# A nanobody against a fungal 4'-phosphopantetheinyl transferase

A leucine on one of the target's strands offered its backbone to two residues of the nanobody's CDR3 and its side chain to a third. It lay at the centre of the site, on a 4'-phosphopantetheinyl transferase from Agaricomycetes. Every structure and binding verdict here came from computation, and none from experiment.

Target: MIHGLGTDIVRLSRIVGIVERRGIDSFAKKILSTEELPHFQATPHTKALRVRFLAVRWAVKEAAYKALYPTLKPTWGDLTFYPLHALHTGSKPQLVLRTEDAGEFGELHSSVSHDGDYVLASVIATKKPS

Starting nanobody: QVQLQESGGGLVQPGGSLRLSCAASGSISNVLGMGWYRQTPGNQRELVATITSDGSTDYADSLKGRFTISRENAENTVYLQMNSLKPEDTAIYYCKYAILIRPNFMYDYWGQGTQVTVSS

Predicted complex (target, then binder):
């Protein structure tokens, strides 16, 4: 049974603007989890790929918050979006929430799509089986 | 209940090596990742190294080339090989397991820590 649904759409150019105003490392520290941040910092990528990494996590975490609110109110750092490495092609994405108590939620299902300047994310939160 | 036990710490001279291990006891499944952290008095725990279930590793920038994390999947044991040890590596070293408590939901379990002392 679906307990919550969230969607979010973001323009890459919006993320570029934030990065240019705030600095890419400062923004990454705001939105990435402790699992994501070391990978982001250690992996050499073009600016475009780094911006996309952040935009995807922004969109999926915003969608996740909308799917879980108000029952759970995750912070940016509570959420990790796998896989972290670009070389793991073909793996199904997995959104994971760090929490002591998942409440009545069973699973999180996520999907992310890109087209041109846009990133779209959807998250469904299911109710745990009784 | 997951219980983590670190071992391999101790006193070593600068330039020396140590291998830390962390073994889980109890029922353990759905491990997303494992890691090593360290803490000096008056400071927060800092990342040393992590390894995910798919084998991907990440290290703190300051430790590059000296420390290696590895794991044994069959026994859910994580290792930290520490080479070329320096006095500033003196700390309590903690292992951490990130475990799925439910699909898409994880919780961190921490060991009790093992002391590493590097002194001339």

Numbering runs sequentially along each chain, without an antibody scheme. Initially, binder N104 and M106 paired with the backbone of that leucine, target L97, while binder K96 and D108 formed salt bridges with target E35 and R98. All changes below were made in the binder, and each variant was compared with the parent, the best design up to then.

## I101V/P103D/Y107P

In CDR3, I101 grazed target T99 and E100, P103 rested on target E107, and Y107 lay against target E100. The variant ranked far worse and could not be placed reliably. Aspartate may have repelled target E107, or the relocated proline may have distorted the loop.

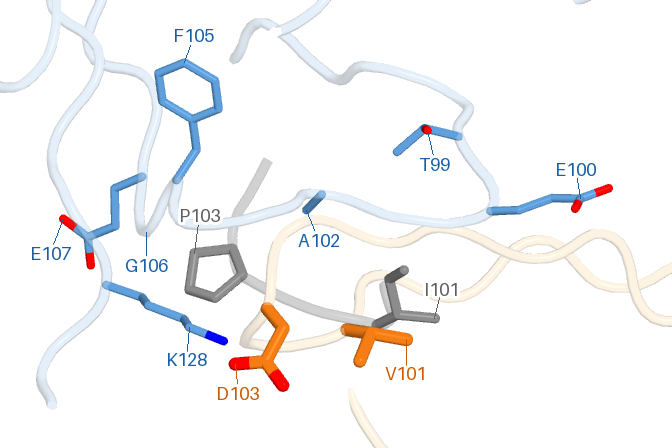
P103D and I101V near target T99, E100 and E107, with old side chains gray, new ones orange and target residues blue. The close-ups each come from a single predicted structure, whose polar contacts are dashed; the discussion ignores those that don't recur across predictions.

## L32F

CDR1's L32 touched target V96. Phenylalanine ranked better and was kept. It made no lasting contact itself, although binder Y37 gained a hydrogen bond to target E35, so any benefit may have been indirect.

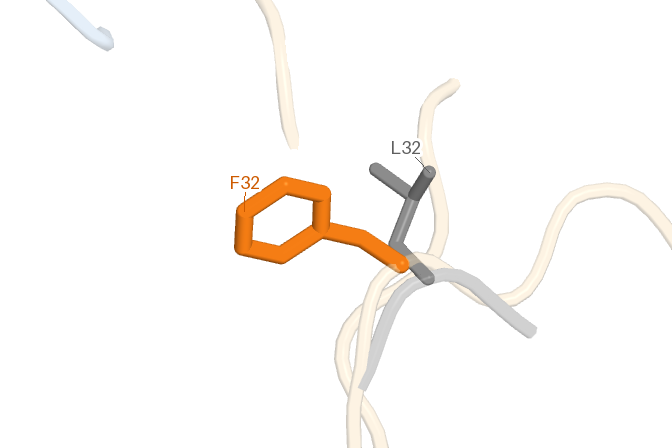
L32F, with no target residue near enough to draw.

## R102E/N104S/D108F

In CDR3, R102 hydrogen-bonded to the backbone of target G103 and F105, N104 to that of target L95 and L97, and D108 paired with target R98. Replacing all three ranked far worse, leaving no dependable pose. Losing several polar anchors together was the likely cause.

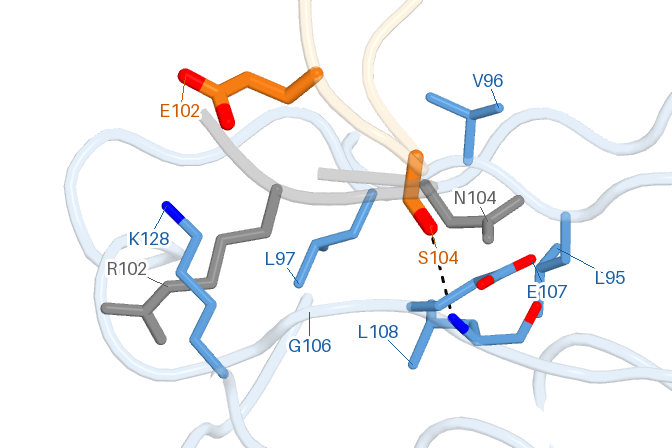
N104S and R102E beside target L95, L97 and K128.

## S53R/M106V

S53 in CDR2 had no regular partner; M106 in CDR3 covered target V96 and R98 and paired with the backbone of target L97 and T99. This variant ranked better and became the parent. Valine preserved those contacts, R53 found none, and binder F32 settled against target Y82 and V96. Valine's preference for strands may have helped, though neither change was tested alone.

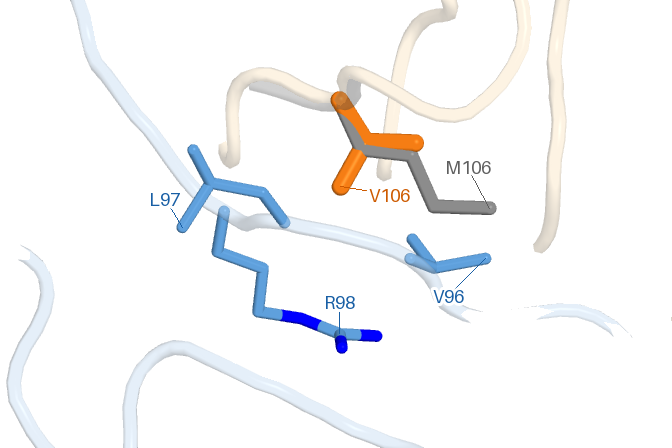
M106V beside target V96, L97 and R98.

## D58V/K96G/Y107F

CDR2's D58 hydrogen-bonded to target H39, while in CDR3 K96 bridged to target E35 and Y107 met target E100. The result ranked far worse, with no trustworthy placement. Glycine erased a salt bridge and may have loosened the loop's base, but the other changes could share the blame.

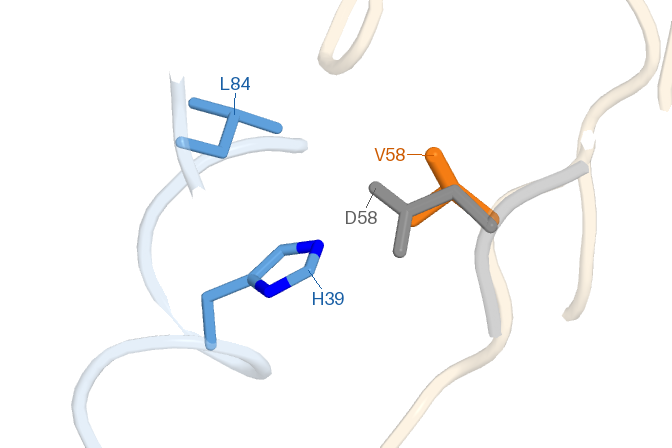
D58V near target H39 and L84.

## D58S/I101N/F105Y

D58 bonded to target H39, I101 touched target D101, and binder F105 nestled among target L97, A102, F105, E107 and L108. Together the changes ranked worse. Serine retained the hydrogen bond and tyrosine the pocket, but N101 lost contact. Added polarity at either CDR3 position may have been costly.

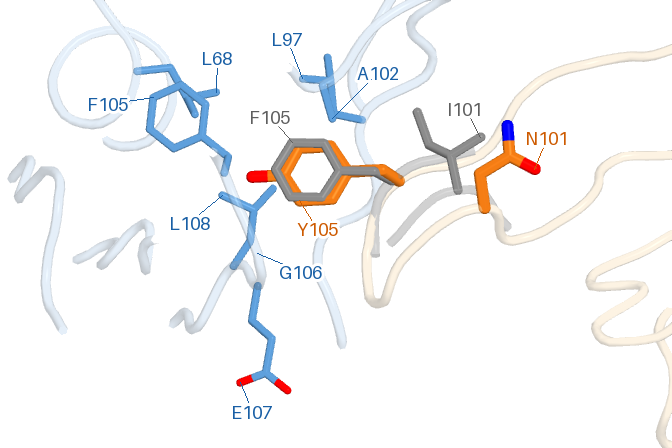
F105Y and I101N with target L97, A102, F105 and L108.

## I101E

I101 leaned on target D101. On its own, glutamate ranked far worse. It found no stable partner, the binder shifted, and binder Y37 lost its bond to target E35. Repulsion from target E100 and D101 was a plausible explanation.

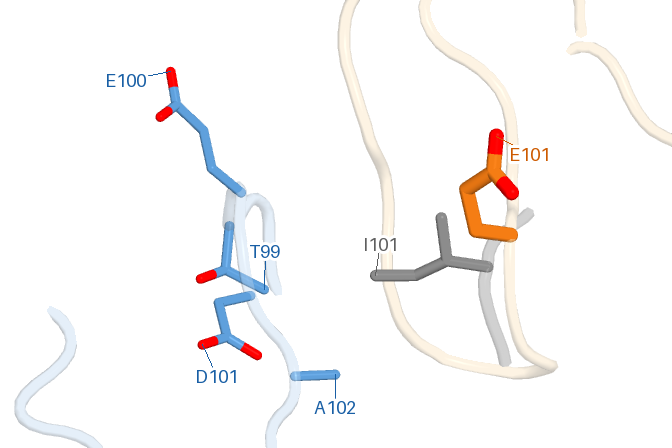
I101E near target T99, E100 and D101.

## G33S/Y107R

G33 in CDR1 made no sustained contact, and Y107 lay on target E100. The pair ranked better and was carried forward. R107 added a salt bridge to E100 and a hydrogen bond to its backbone, while S33 remained unengaged. Charge complementarity probably contributed, although serine's part was not isolated.

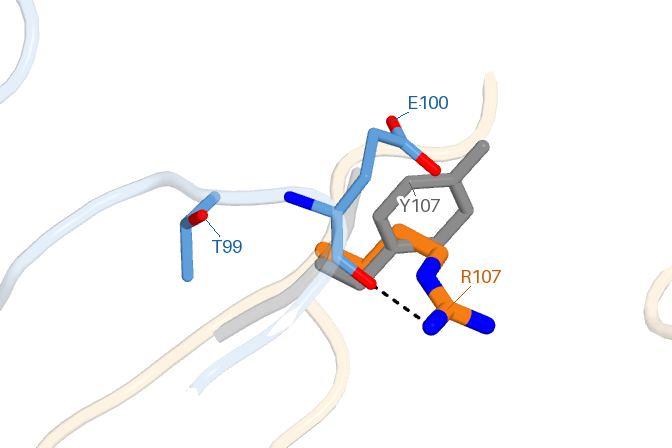
Y107R beside target T99 and E100.

## F32V/S56K/D58E

F32 touched target Y82 and V96, CDR2's S56 was free, and D58 met target H39 and L84. This combination ranked worse. V32 and K56 held nothing, and E58 only brushed target P38. Losing both the aromatic packing and the H39 bond likely weakened this flank.

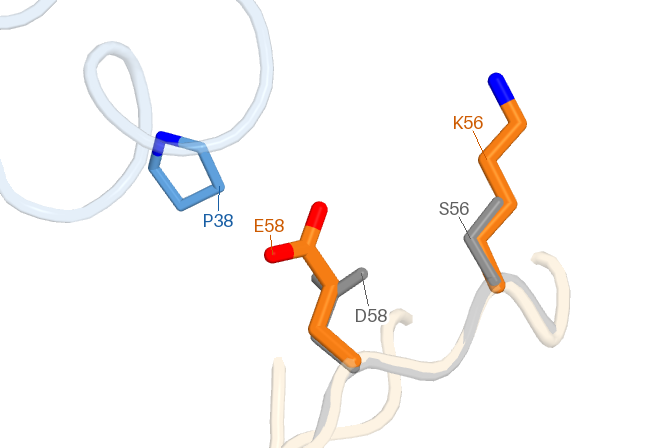
D58E and S56K near target P38.

## F32Y/F105E

F32 sat against target Y82 and V96, and binder F105 filled the pocket lined by target L97 and L108. The variant ranked far worse, and no convincing pose emerged. A carboxylate in that largely nonpolar pocket, beside target E107, seemed the likelier problem than tyrosine's extra hydroxyl.

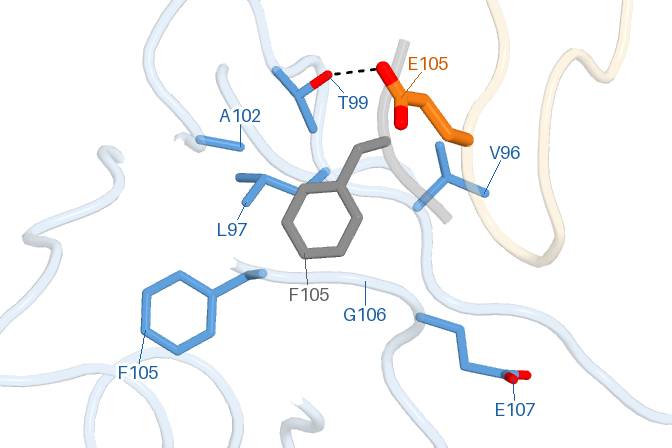
F105E among target L97, A102, F105 and E107.

## P103Y/R107E

P103 contacted target E107, and R107 formed its salt bridge with target E100. Changing both ranked worse. Y103 gained packing on target H109 and a backbone bond to target L108, but the new glutamate faced target E100 with the same charge, which probably outweighed those gains.

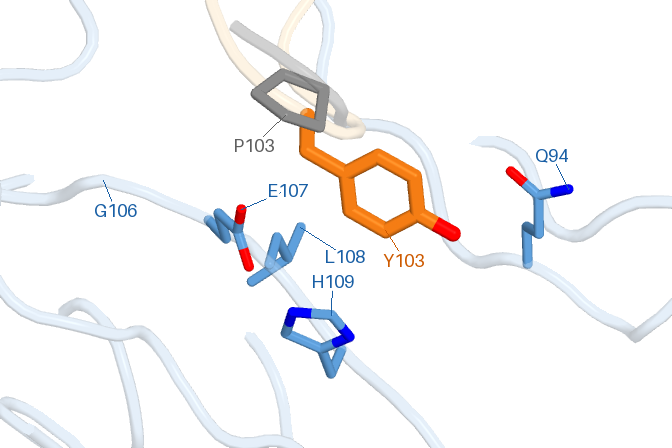
P103Y beside target E107, L108 and H109.

## F32I/D58F/N104Y

F32 contacted target Y82 and V96, D58 bonded to target H39, and N104 linked the backbones of target L95, L97 and L108. These replacements ranked far worse and gave no reliable complex. Tyrosine was perhaps too bulky for the asparagine's place, though the three effects could not be separated.

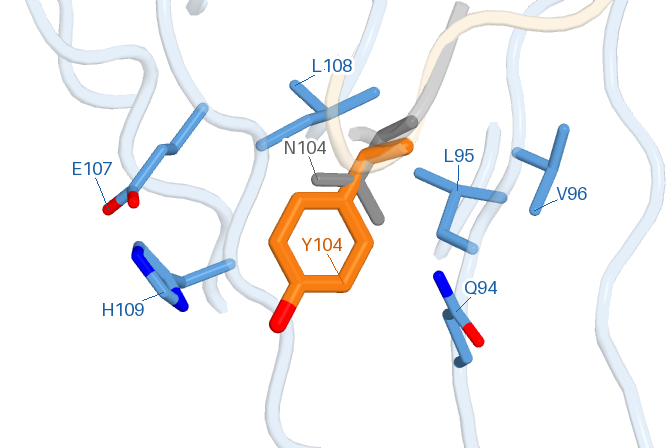
N104Y near target L95, V96 and L108.

## T52V/S56A/D58A

In CDR2, T52 skimmed target Y82, S56 had no partner, and D58 engaged target H39 and L84. The variant ranked better and replaced the parent. The binder shifted, setting V52 on target E35 and P38 and A58 on target L37 and P38. Binder S33 now hydrogen-bonded to target E35, and binder F32 reached target E35 and T80. Small nonpolar side chains apparently let this face fit the helix, offsetting lost framework contacts.

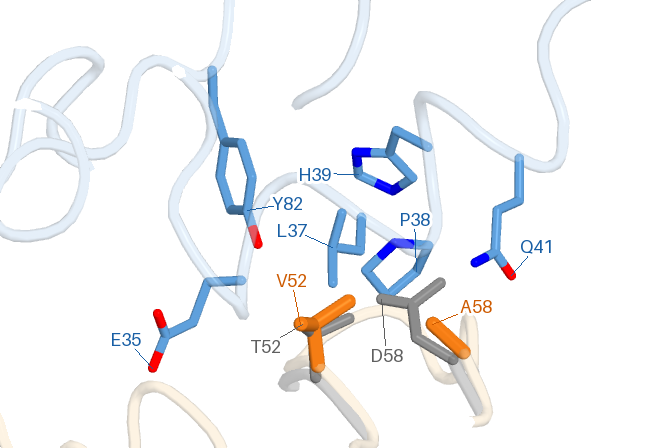
D58A and T52V beside target E35, L37, P38 and H39.

## S33L/L100Y/R102K

S33 bonded to target E35, CDR3's L100 grazed target V96, and R102 bonded to the backbone of target G103 and F105. This set ranked worse. K102 kept those backbone bonds and Y100 added nothing, while L33 touched E35 without a hydrogen bond. That loss, along with binder F32 leaving target E35 and T80, may explain the decline.

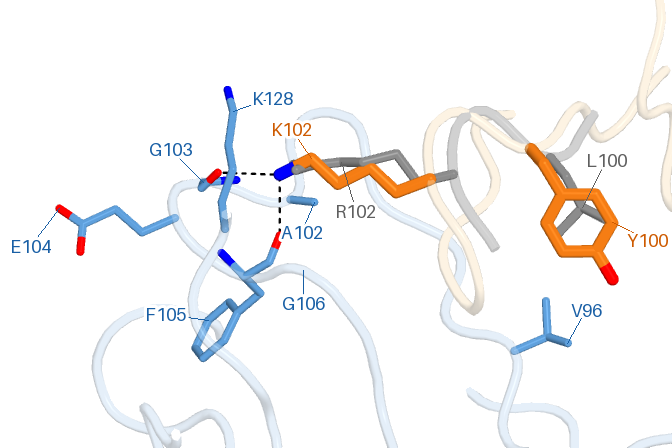
R102K and L100Y with target V96, G103 and F105.

## V52E/R102Q/N104H

V52 rested on target E35 and P38, R102 held the backbone of target G103 and F105, and N104 that of target L95, L97 and L108. The outcome ranked worse. In a shifted pose, E52 bonded to target Y82, but Q102 lost both backbone bonds and H104 lost the one to L95. The new bond seemingly could not compensate.

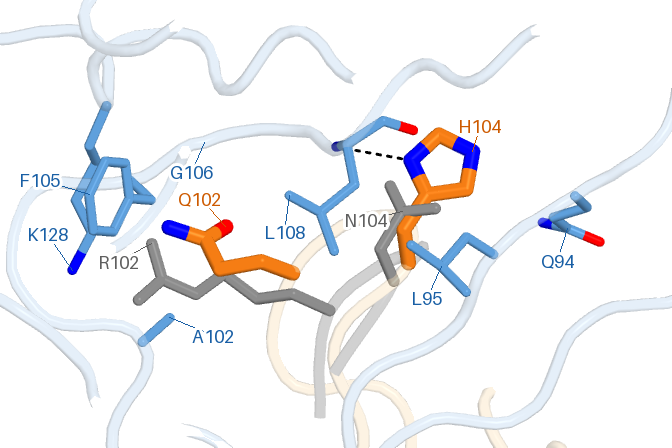
N104H and R102Q near target L95, F105, L108 and K128.

## D54Y

CDR2's D54 hydrogen-bonded to target H39. This single change ranked far worse. Tyrosine found no consistent partner, the binder moved, and binder F32 and S33 lost contacts with target E35. The aspartate had probably helped hold this flank against the helix.

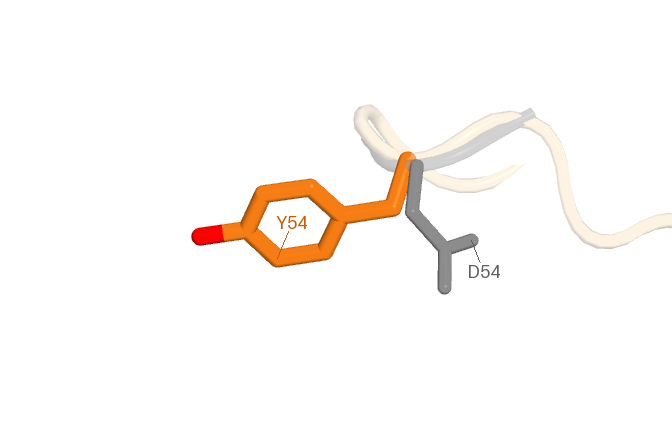
D54Y, with no target residue within drawing distance.

## D54N/N104H

D54 bonded to target H39, and N104 to the backbone of target L95, L97 and L108. The double change ranked far worse. The pose moved, N54 merely brushed target H88, and H104 again missed L95. Aspartate's charge may have mattered, though the histidine confounded the comparison.

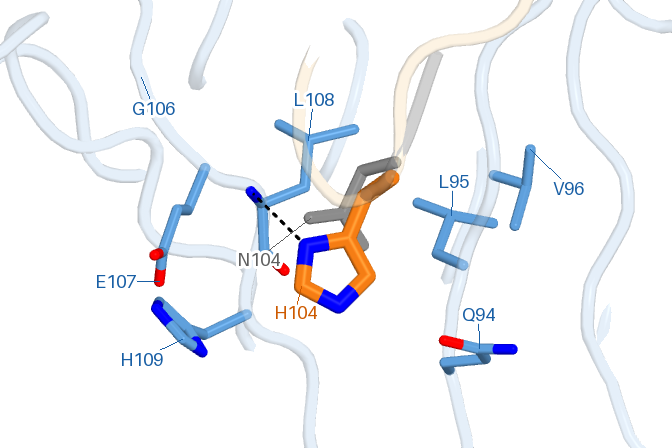
N104H beside target Q94, L95 and L108.

## F105Q/D108E

Binder F105 packed among target L97, T99, A102, F105 and L108, while D108 paired with target R98. The variant ranked far worse. E108 maintained the salt bridge, but Q105 kept only target F105 from that pocket, adding a backbone bond to target G106 as the binder shifted. Lost hydrophobic packing was the likelier cause.

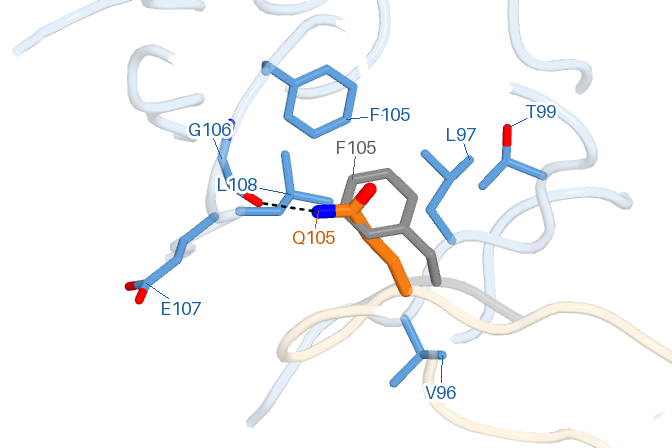
F105Q near target L97, T99, F105 and L108.

## The best design and what the target wants

The best design combined L32F, S53R/M106V, G33S/Y107R and T52V/S56A/D58A. It ranked far better than the start, with a confidently predicted interface.

Final nanobody: QVQLQESGGGLVQPGGSLRLSCAASGSISNVFSMGWYRQTPGNQRELVATIVRDGATAYADSLKGRFTISRENAENTVYLQMNSLKPEDTAIYYCKYAILIRPNFVRDYWGQGTQVTVSS

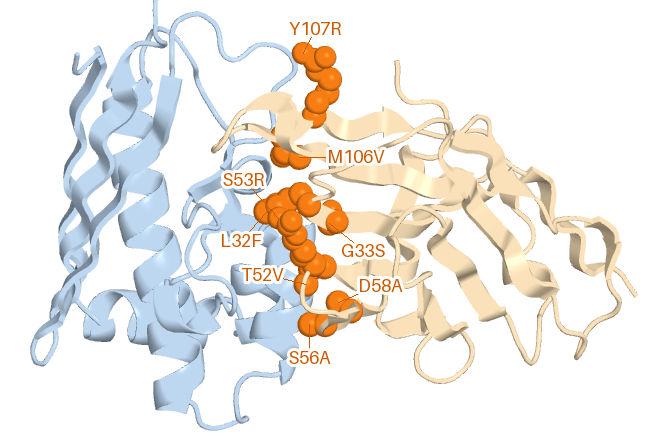
The final complex, with the target pale blue, the binder pale orange and changed side chains as orange spheres.

The predictions favored a CDR3 that pairs with the backbone of target L97 and T99, with valine at binder position 106. Around it, they favored N104 and R102 for hydrogen bonds to the target backbone, and phenylalanine at 105 for the pocket by target L97 and L108. Binder K96, R107 and D108 supplied opposite charges to target E35, E100 and R98, respectively.

On the helical flank, the models preferred binder F32 against target Y82 and V96, S33 bonding to target E35, D54 bonding to target H39, and small nonpolar side chains at 52 and 58 against target P38.

The clearest changes to avoid, each tested alone, were glutamate at binder 101 and tyrosine at 54. The predictions also disfavored acid at 107, polar replacements at 105 and substitutions at 102 or 104, although that evidence came only from combined changes.